Q: The target is a ferric siderophore reductase C-terminal domain-containing protein from Actinomycetospora, possibly just one domain of it, and the binder is an 82-residue minibinder.

Target sequence: MEPITAAEALVDVDTLGGFFVLAIGPVEGADPSWRPLGEFAGDVLDARIDAIAEQLGATRRVAGSLLGLSVSARVTGLVLGAAALHGLVPRLHDRLHWRPWAGGPAPLWLGEPEALAPDDGLGATAAAEIDRTLAPVLGAIRAQASVSDQVLRGNVASSVGGALRMILTDRPATGARALEVARSVVGNPPWEGLGEFGPEPAHPTGVGFRRRTCCLFYQVPGGGTCADCVLAS

Starting binder: MSEYEEKVERMIADMKKFLEHVKKNGTYTVEVLFFMYEMYMEIKALLKENPDDERGKEALKLFKEFMSLVGGGFFEYVLLNR

Predicted complex (target, then binder):
Amino acid sequence: MEPITAAEALVDVDTLGGFFVLAIGPVEGADPSWRPLGEFAGDVLDARIDAIAEQLGATRRVAGSLLGLSVSARVTGLVLGAAALHGLVPRLHDRLHWRPWAGGPAPLWLGEPEALAPDDGLGATAAAEIDRTLAPVLGAIRAQASVSDQVLRGNVASSVGGALRMILTDRPATGARALEVARSVVGNPPWEGLGEFGPEPAHPTGVGFRRRTCCLFYQVPGGGTCADCVLAS
Amino acid sequence: MSEYEEKVERMIADMKKFLEHVKKNGTYTVEVLFFMYEMYMEIKALLKENPDDERGKEALKLFKEFMSLVGGGFFEYVLLNR
């Protein structure tokens, strides 16, 4: 039996909606506005951070943390979705594109989907691909919004937890693999020590995640703590 | 359907999915809250450009319902001041 292609896997991941949405295929490549995700920096990044800060009544540092969480949720969603649903890790780090947008979730595009060889196992391969894909944009946020590396990496770990719980809810038959991959990702460099999965009886999936660092959301006017927050009682 | 209409319809479908997810799970995360905020802010911008678009009003209704479930003053601040 032939294995599912990376393109087929990501089409299925896209049907989860939300974080998992991705434009796929070469037709989008004709639009010159698409840029590699690693180039999301400079004035365009500053403008986005400023807009978020203004609209939420928050500092640039808080806005930067939230933007980093948003981008992280997109990348971890694609990686964890493909791994959980289909047992493969898509090559994103030099293939994923974004383009300027008016204020919604960032548009993402992947022209020629390709699967990575899982040399060290599915989870380790996923952890490394998340890192390679996010490192440039998180580095830019760190520099331009003064968000600590620990907050930014904690946001990535939390987004793995978020993606896992959505997958468990929407595709429960993949739950064992989804949990195994998610635990492996947060157990591999550079995500080690940023949080833990554990039982959460109040959640219908039974799975919770407790991060070690704050995402800074509590500093937004009217903000509270989230399910993963280190500050939650 | 135009690119504008497809984008709005997709965002509304995603908002419904997040609302259903919170209803089913009884909890939420900051990335869900922030994604909902991003969708609402884009639809709010579309309402300024297309004030008669009923889908923009539907999105606002979904956002308000989501806010009532999560109980956070964060989204009320966004609604009242933006």

How does this design sit on the target?

A: Every structure and binding effect here is computed, and none is measured. The binder's second helix makes much of the contact. Its Val30, Phe34 and Phe35 rest on a largely nonpolar target surface including Phe19, Ile52, Leu66, Leu69 and Phe217, while its Glu38 hydrogen-bonds to target Ser70. The first helix lies along target residues 14 to 21 and Met166, and the fourth reaches target Leu56 and Val220. This design is the reference until a candidate improves on it.

Q: What do E31M and F34T together do to complex formation?

A: It is predicted to be strongly disfavoured. Binder Met31 keeps the glutamate's contacts with target Phe19 and Leu69 and adds Ala73, Ser159 and Gly162. But where binder Phe34 fits against target Ile52, Leu66 and Ser70, threonine only grazes the surface. Losing the ring plausibly leaves a hollow, though neither mutation is tried alone.

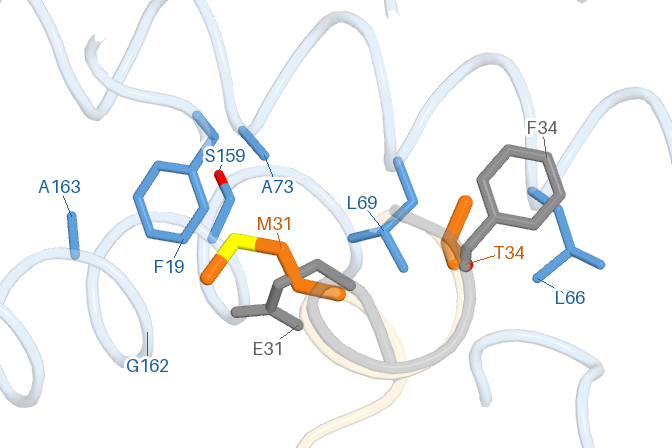
E31M and F34T near target Phe19, Leu66 and Leu69, with old side chains gray, new ones orange and target residues blue. Throughout, dashed lines are the polar contacts of just the one model drawn; a bond that most other predictions lack is treated as absent in the text.

Q: Would a candidate with F35M and E38R be preferred over the reference?

A: No, the reference is predicted to bind far better. In the reference, binder Phe35 covers target Gly18, Phe19 and Pro105, and binder Glu38 bonds to target Ser70. The candidate gives up a flat ring and reverses a charge, and it has no reliable placement from which to read new contacts.

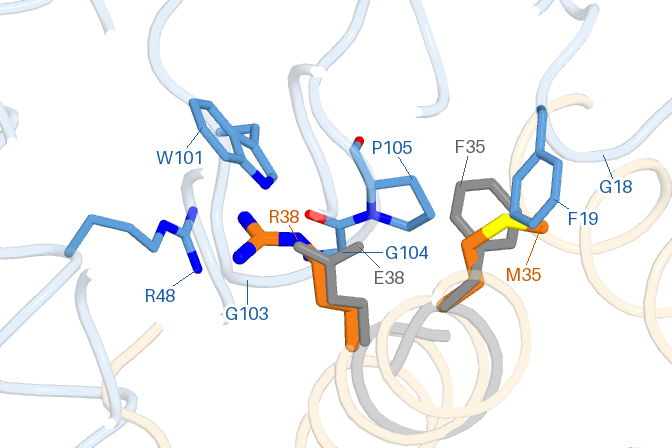
F35M and E38R, overlaid on the reference pose, near target Phe19, Arg48 and Pro105.

Q: Is S68R neutral for binding?

A: Yes, it is predicted to be about neutral. Position 68, on the binder's third helix, has no lasting target contact as serine or arginine. Elsewhere, binder Lys7 and Glu42 pick up target Trp101 and binder Arg10 loses a hydrogen bond, with no clear net effect. Serine stays.

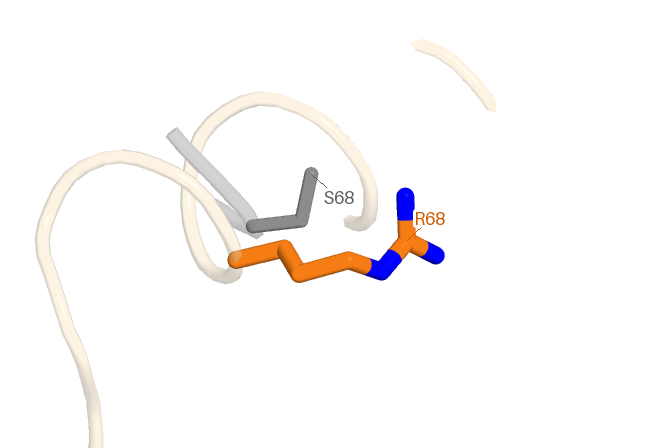
S68R, with no target residue close enough to be drawn.

Q: How does Y28H affect complex formation?

A: It is predicted to be essentially unaffected. Tyr28, in a binder loop, makes a backbone-to-backbone hydrogen bond with target Ala227, which histidine only brushes. That bond seems to count for little, and the reference stands.

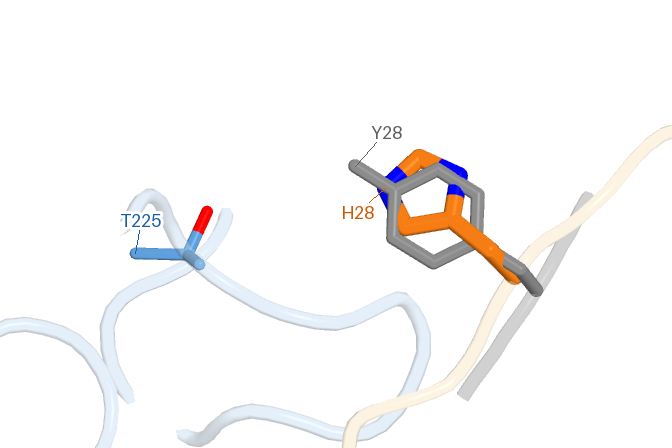
Y28H beside target Thr225.

Q: Would E31D, E38S, E42K and G72E together engage the target better?

A: No, predicted binding is much worse. The mutations shorten binder Glu31, which lies on target Phe19 and Leu69, remove the acid at 38, and reverse the charge of binder Glu42, which hydrogen-bonds to the backbone of target Gly104. Binder Gly72 has no stable contact to lose. The candidate's placement is uncertain, and no single mutation can be blamed.

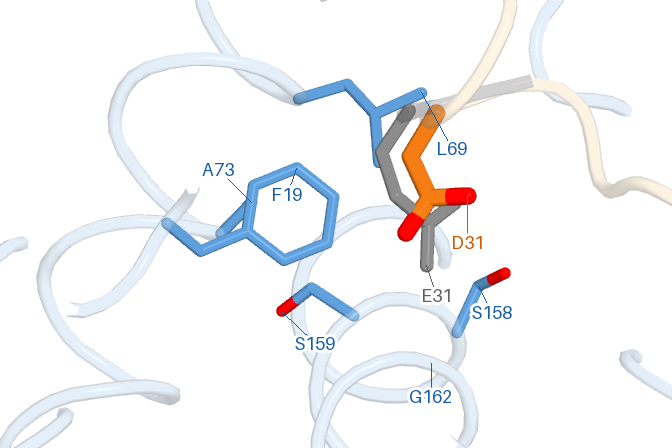
E31D, overlaid on the reference pose, near target Phe19, Leu69 and Ala73.

Q: Is the combination of K17N, F34Y, E38Q and E42H neutral?

A: No, it is predicted to be very detrimental. Asparagine cannot reproduce the salt bridge from binder Lys17 to target Asp170, tyrosine adds a hydroxyl to a ring in mostly nonpolar surroundings, and binder positions 38 and 42 lose their negative charges. Any of these could matter, and no dependable binding mode emerges to distinguish them.

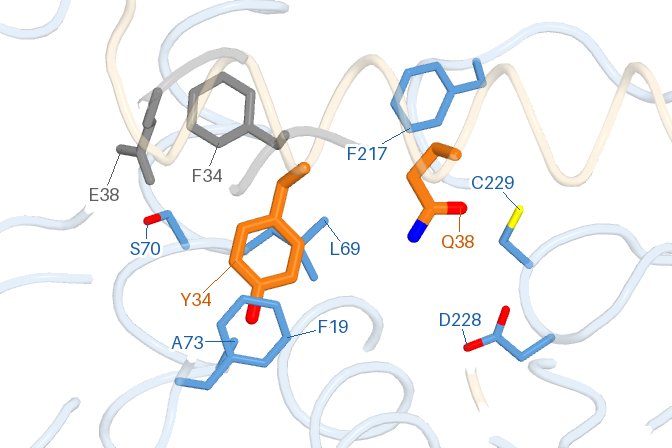
F34Y and E38Q, with target Phe19, Leu69, Ser70 and Phe217.

Q: What does E38R alone do to complex formation?

A: It is predicted to be heavily disfavoured. Binder Glu38 bonds to target Ser70 and lies against Gly104 and Pro105, whereas the arginine candidate finds no convincing position. Target Arg48 is nearby, so a longer, positive side chain probably meets both repulsion and crowding. This mutation alone would be enough to explain the poor showing of the earlier pair with F35M.

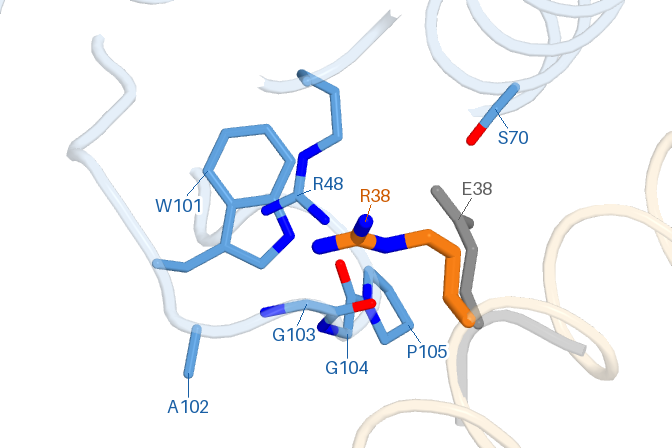
E38R, overlaid on the reference pose, near target Arg48, Ser70 and Pro105.

Q: Would V32M with G72N be preferred over the reference?

A: Yes, it is predicted to bind better, and both mutations carry forward. Binder Val32 touches target Phe19, while the longer, flexible methionine also reaches target Met166. Binder Asn72 skims target Phe217, Gly222 and Gly223, where glycine makes no regular contact. Added nonpolar packing may help, but the two contributions cannot be separated. In this new reference, binder Glu38 forms a salt bridge with target Arg48.

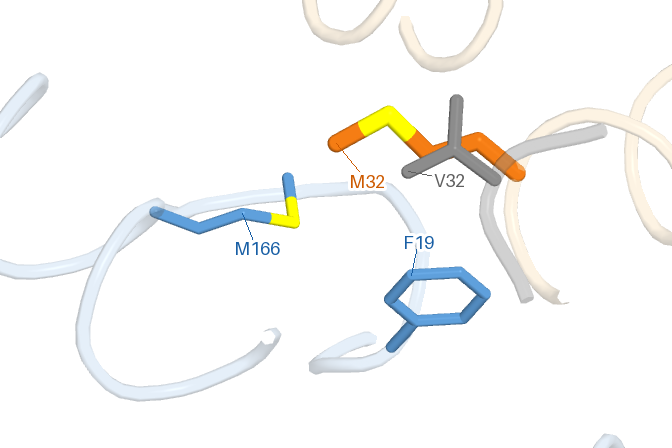
V32M beside target Phe19 and Met166.

Q: Are F18N and E38R together a neutral change?

A: No, they are predicted to be severely detrimental, and the candidate's position is left in doubt. Binder Phe18 lies on target Gly18, Phe19 and Met166, a poor setting for a small polar amide. Arginine at 38 would trade attraction to target Arg48 for repulsion. Since E38R is already so damaging alone, this says little about position 18.

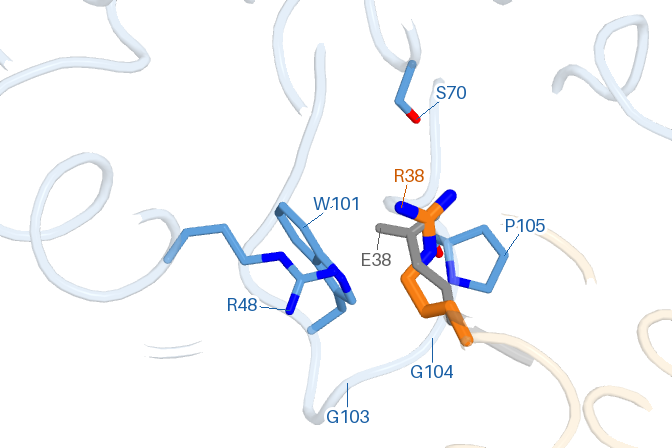
E38R, overlaid on the reference pose, with target Arg48, Gly104 and Pro105.

Q: What is the effect of E38L on complex formation?

A: It is predicted to be strongly disfavoured. Leucine still touches target Gly104 but loses the salt bridge to Arg48 and the contact with Pro105. The binder's first helix also sheds some packing, and new hydrogen bonds from binder Tyr37 and Arg82 do not compensate. Even an uncharged replacement costs heavily, which suggests that the acid itself matters.

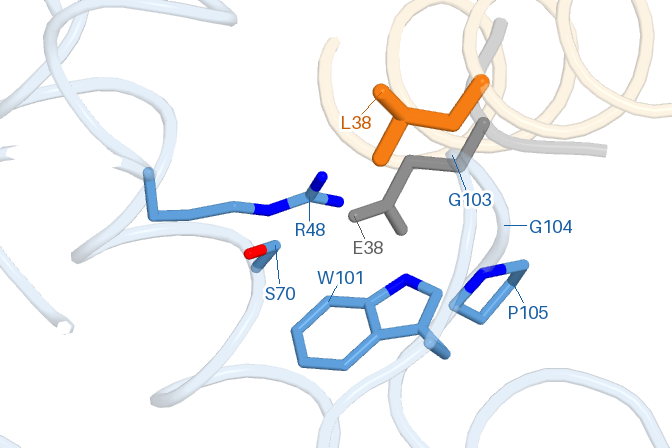
E38L near target Arg48, Ser70, Gly104 and Pro105.

Q: Would N25Q with F35D outdo the reference?

A: No, the reference is expected to bind far better. Binder Asn25 hydrogen-bonds to target Thr169, and a longer glutamine may not keep that geometry. Binder Phe35 packs against target Gly18, Phe19, Arg74 and Pro105, so aspartate would put a small charged group where a broad ring sits. That seems the likelier problem, but the mutations come together and the candidate has no trustworthy placement.

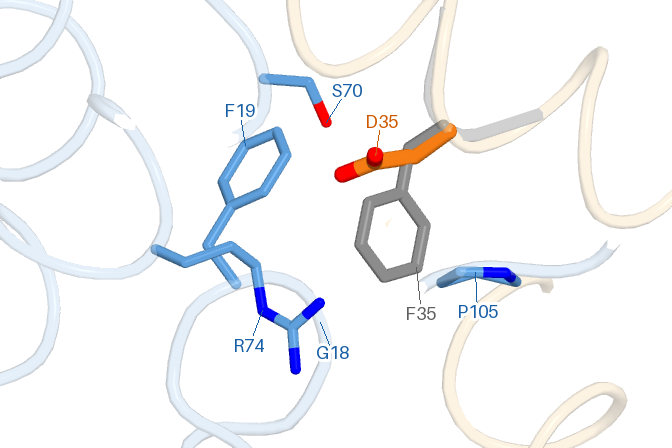
F35D, overlaid on the reference pose, near target Phe19, Arg74 and Pro105.

Q: Is the set A13R, H21Y, T29S and N81R neutral?

A: No, it is predicted to be beneficial, and it becomes the reference. Binder Arg13 forms a salt bridge with target Asp14, where alanine has no consistent contact. Binder Tyr21 keeps the histidine's packing on target Met166 and exchanges Arg165 for Thr169 and a hydrogen bond to His203. Binder position 29 stays marginal, and position 81 shifts its hydrogen bond from the backbone of target Gln55 to that of Glu54. The gain belongs to the whole set, and it comes despite binder Met32 losing its contacts.

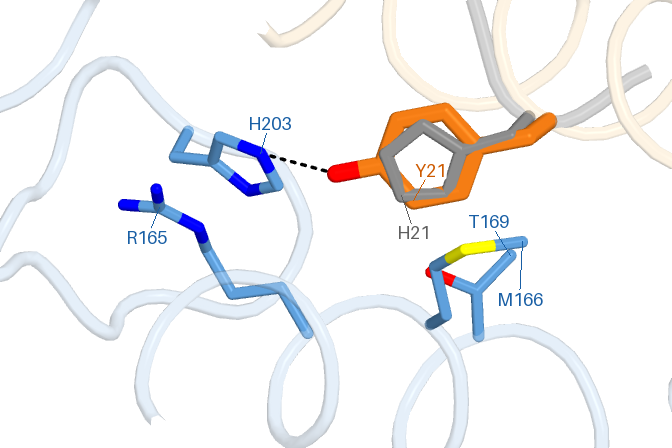
H21Y among target Arg165, Met166, Thr169 and His203.

Q: How do F18L, Y21Q, Y28F and Y37Q affect complex formation?

A: It is predicted to be greatly disfavoured. Binder Leu18 keeps target Gly18 but loses Phe19 and Met166. Binder Gln21 trades the bond to target His203 for one to the Met166 backbone. Binder Gln37 loses the tyrosine's hydrogen bond to target Gln55 and its close packing on Gln55 and Leu56, while position 28 stays peripheral. Losing aromatic surface at several sites is a plausible cause.

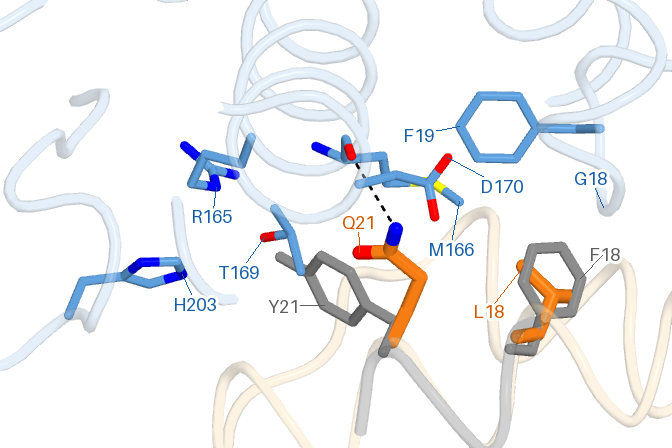
F18L and Y21Q near target Phe19, Met166, Thr169 and His203.

Q: Would G73P be preferred over the reference?

A: No, neither is predicted to bind better, so glycine stays. At this spot on the binder's fourth helix, proline sits against target Gly222, which glycine hardly reaches. Binder Val30 also gains target Cys215, but the extra contact brings no clear advantage.

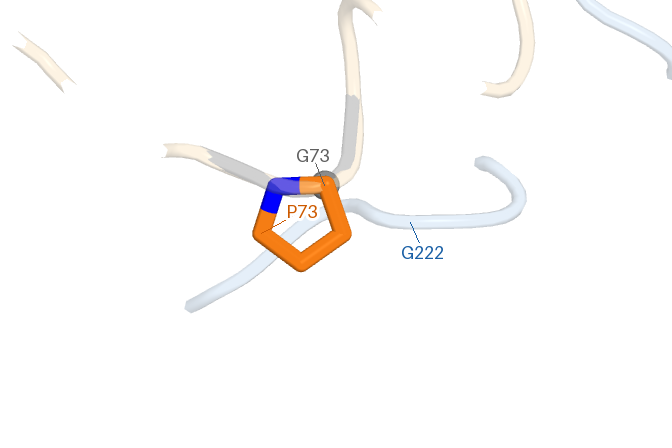
G73P beside target Gly222.

Q: Is R82N neutral as far as binding goes?

A: No, it is predicted to be beneficial, and it carries forward. At the binder's C-terminus, arginine makes only glancing contact with target Gln55. Asparagine packs against that residue and hydrogen-bonds to its backbone, while binder Arg81 settles onto target Leu56 and Gly57. The shorter amide apparently lets this end of the chain fit more closely.

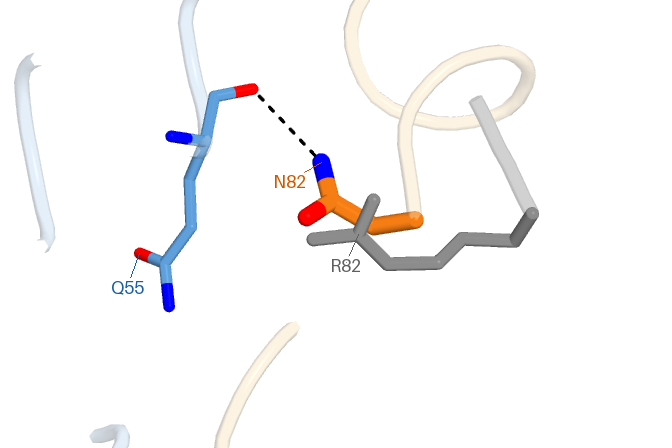
R82N beside target Gln55.

Q: What do M39Y and G73P do to complex formation?

A: It is predicted to be about unchanged, so neither is kept. Binder position 39 rests on target Pro105 as methionine or tyrosine, and binder Pro73 again meets target Gly222. Binder Met32 regains target Met166, while binder Phe35 loses Gly18. As G73P is roughly neutral alone, position 39 appears to tolerate either side chain.

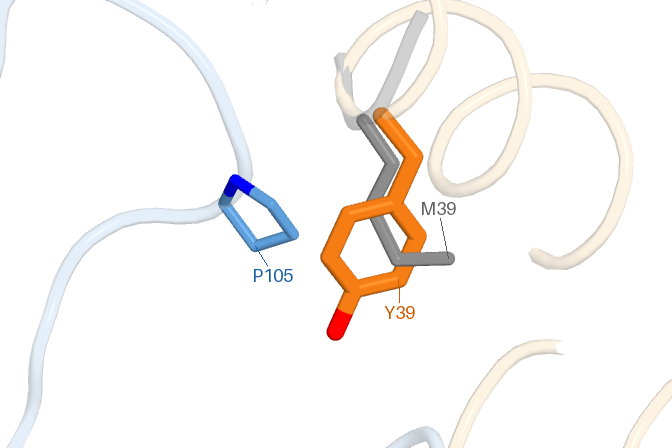
M39Y beside target Pro105.

Q: Which design is best overall?

A: The one carrying A13R, H21Y, T29S, V32M, G72N, N81R and R82N. It is predicted to bind far better than the start, with a confidently modelled interface.

Final binder: MSEYEEKVERMIRDMKKFLEYVKKNGTYSVEMLFFMYEMYMEIKALLKENPDDERGKEALKLFKEFMSLVGNGFFEYVLLRN

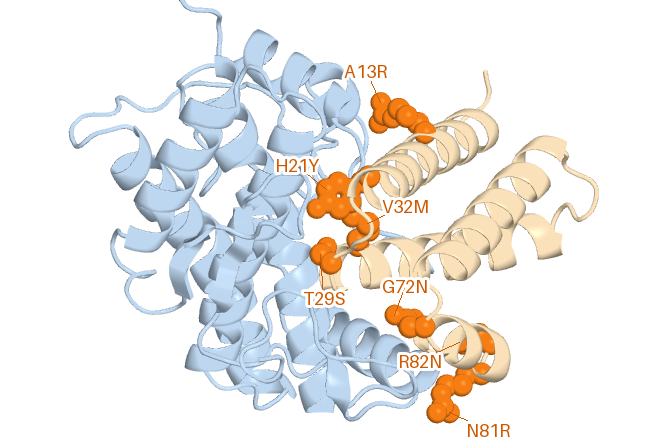
The final complex, with the target pale blue, the binder pale orange and the side chains that differ from the start as orange spheres.

Q: What does this target want from a binder?

A: The clearest predicted preference is for glutamate at binder position 38, facing target Arg48. The predictions also favour a large nonpolar core, with binder Phe18 and Phe35 around target Phe19, binder Phe34 against target Ile52 and Leu66, and binder Tyr37 on target Gln55 and Leu56, though these are only changed in combinations. Binder Val30 and Phe74 cover target Phe217 but are never varied.

At the rim, the favoured design has binder Arg13 and Lys17 opposite target Asp14 and Asp170, binder Tyr21 reaching target His203, and binder Asn82 bonding to the backbone of target Gln55. Binder positions 28, 39, 68 and 73 tolerate the replacements tried. The predictions argue against removing or reversing the charge at 38 and, less directly, against swapping the core rings for smaller or more polar side chains.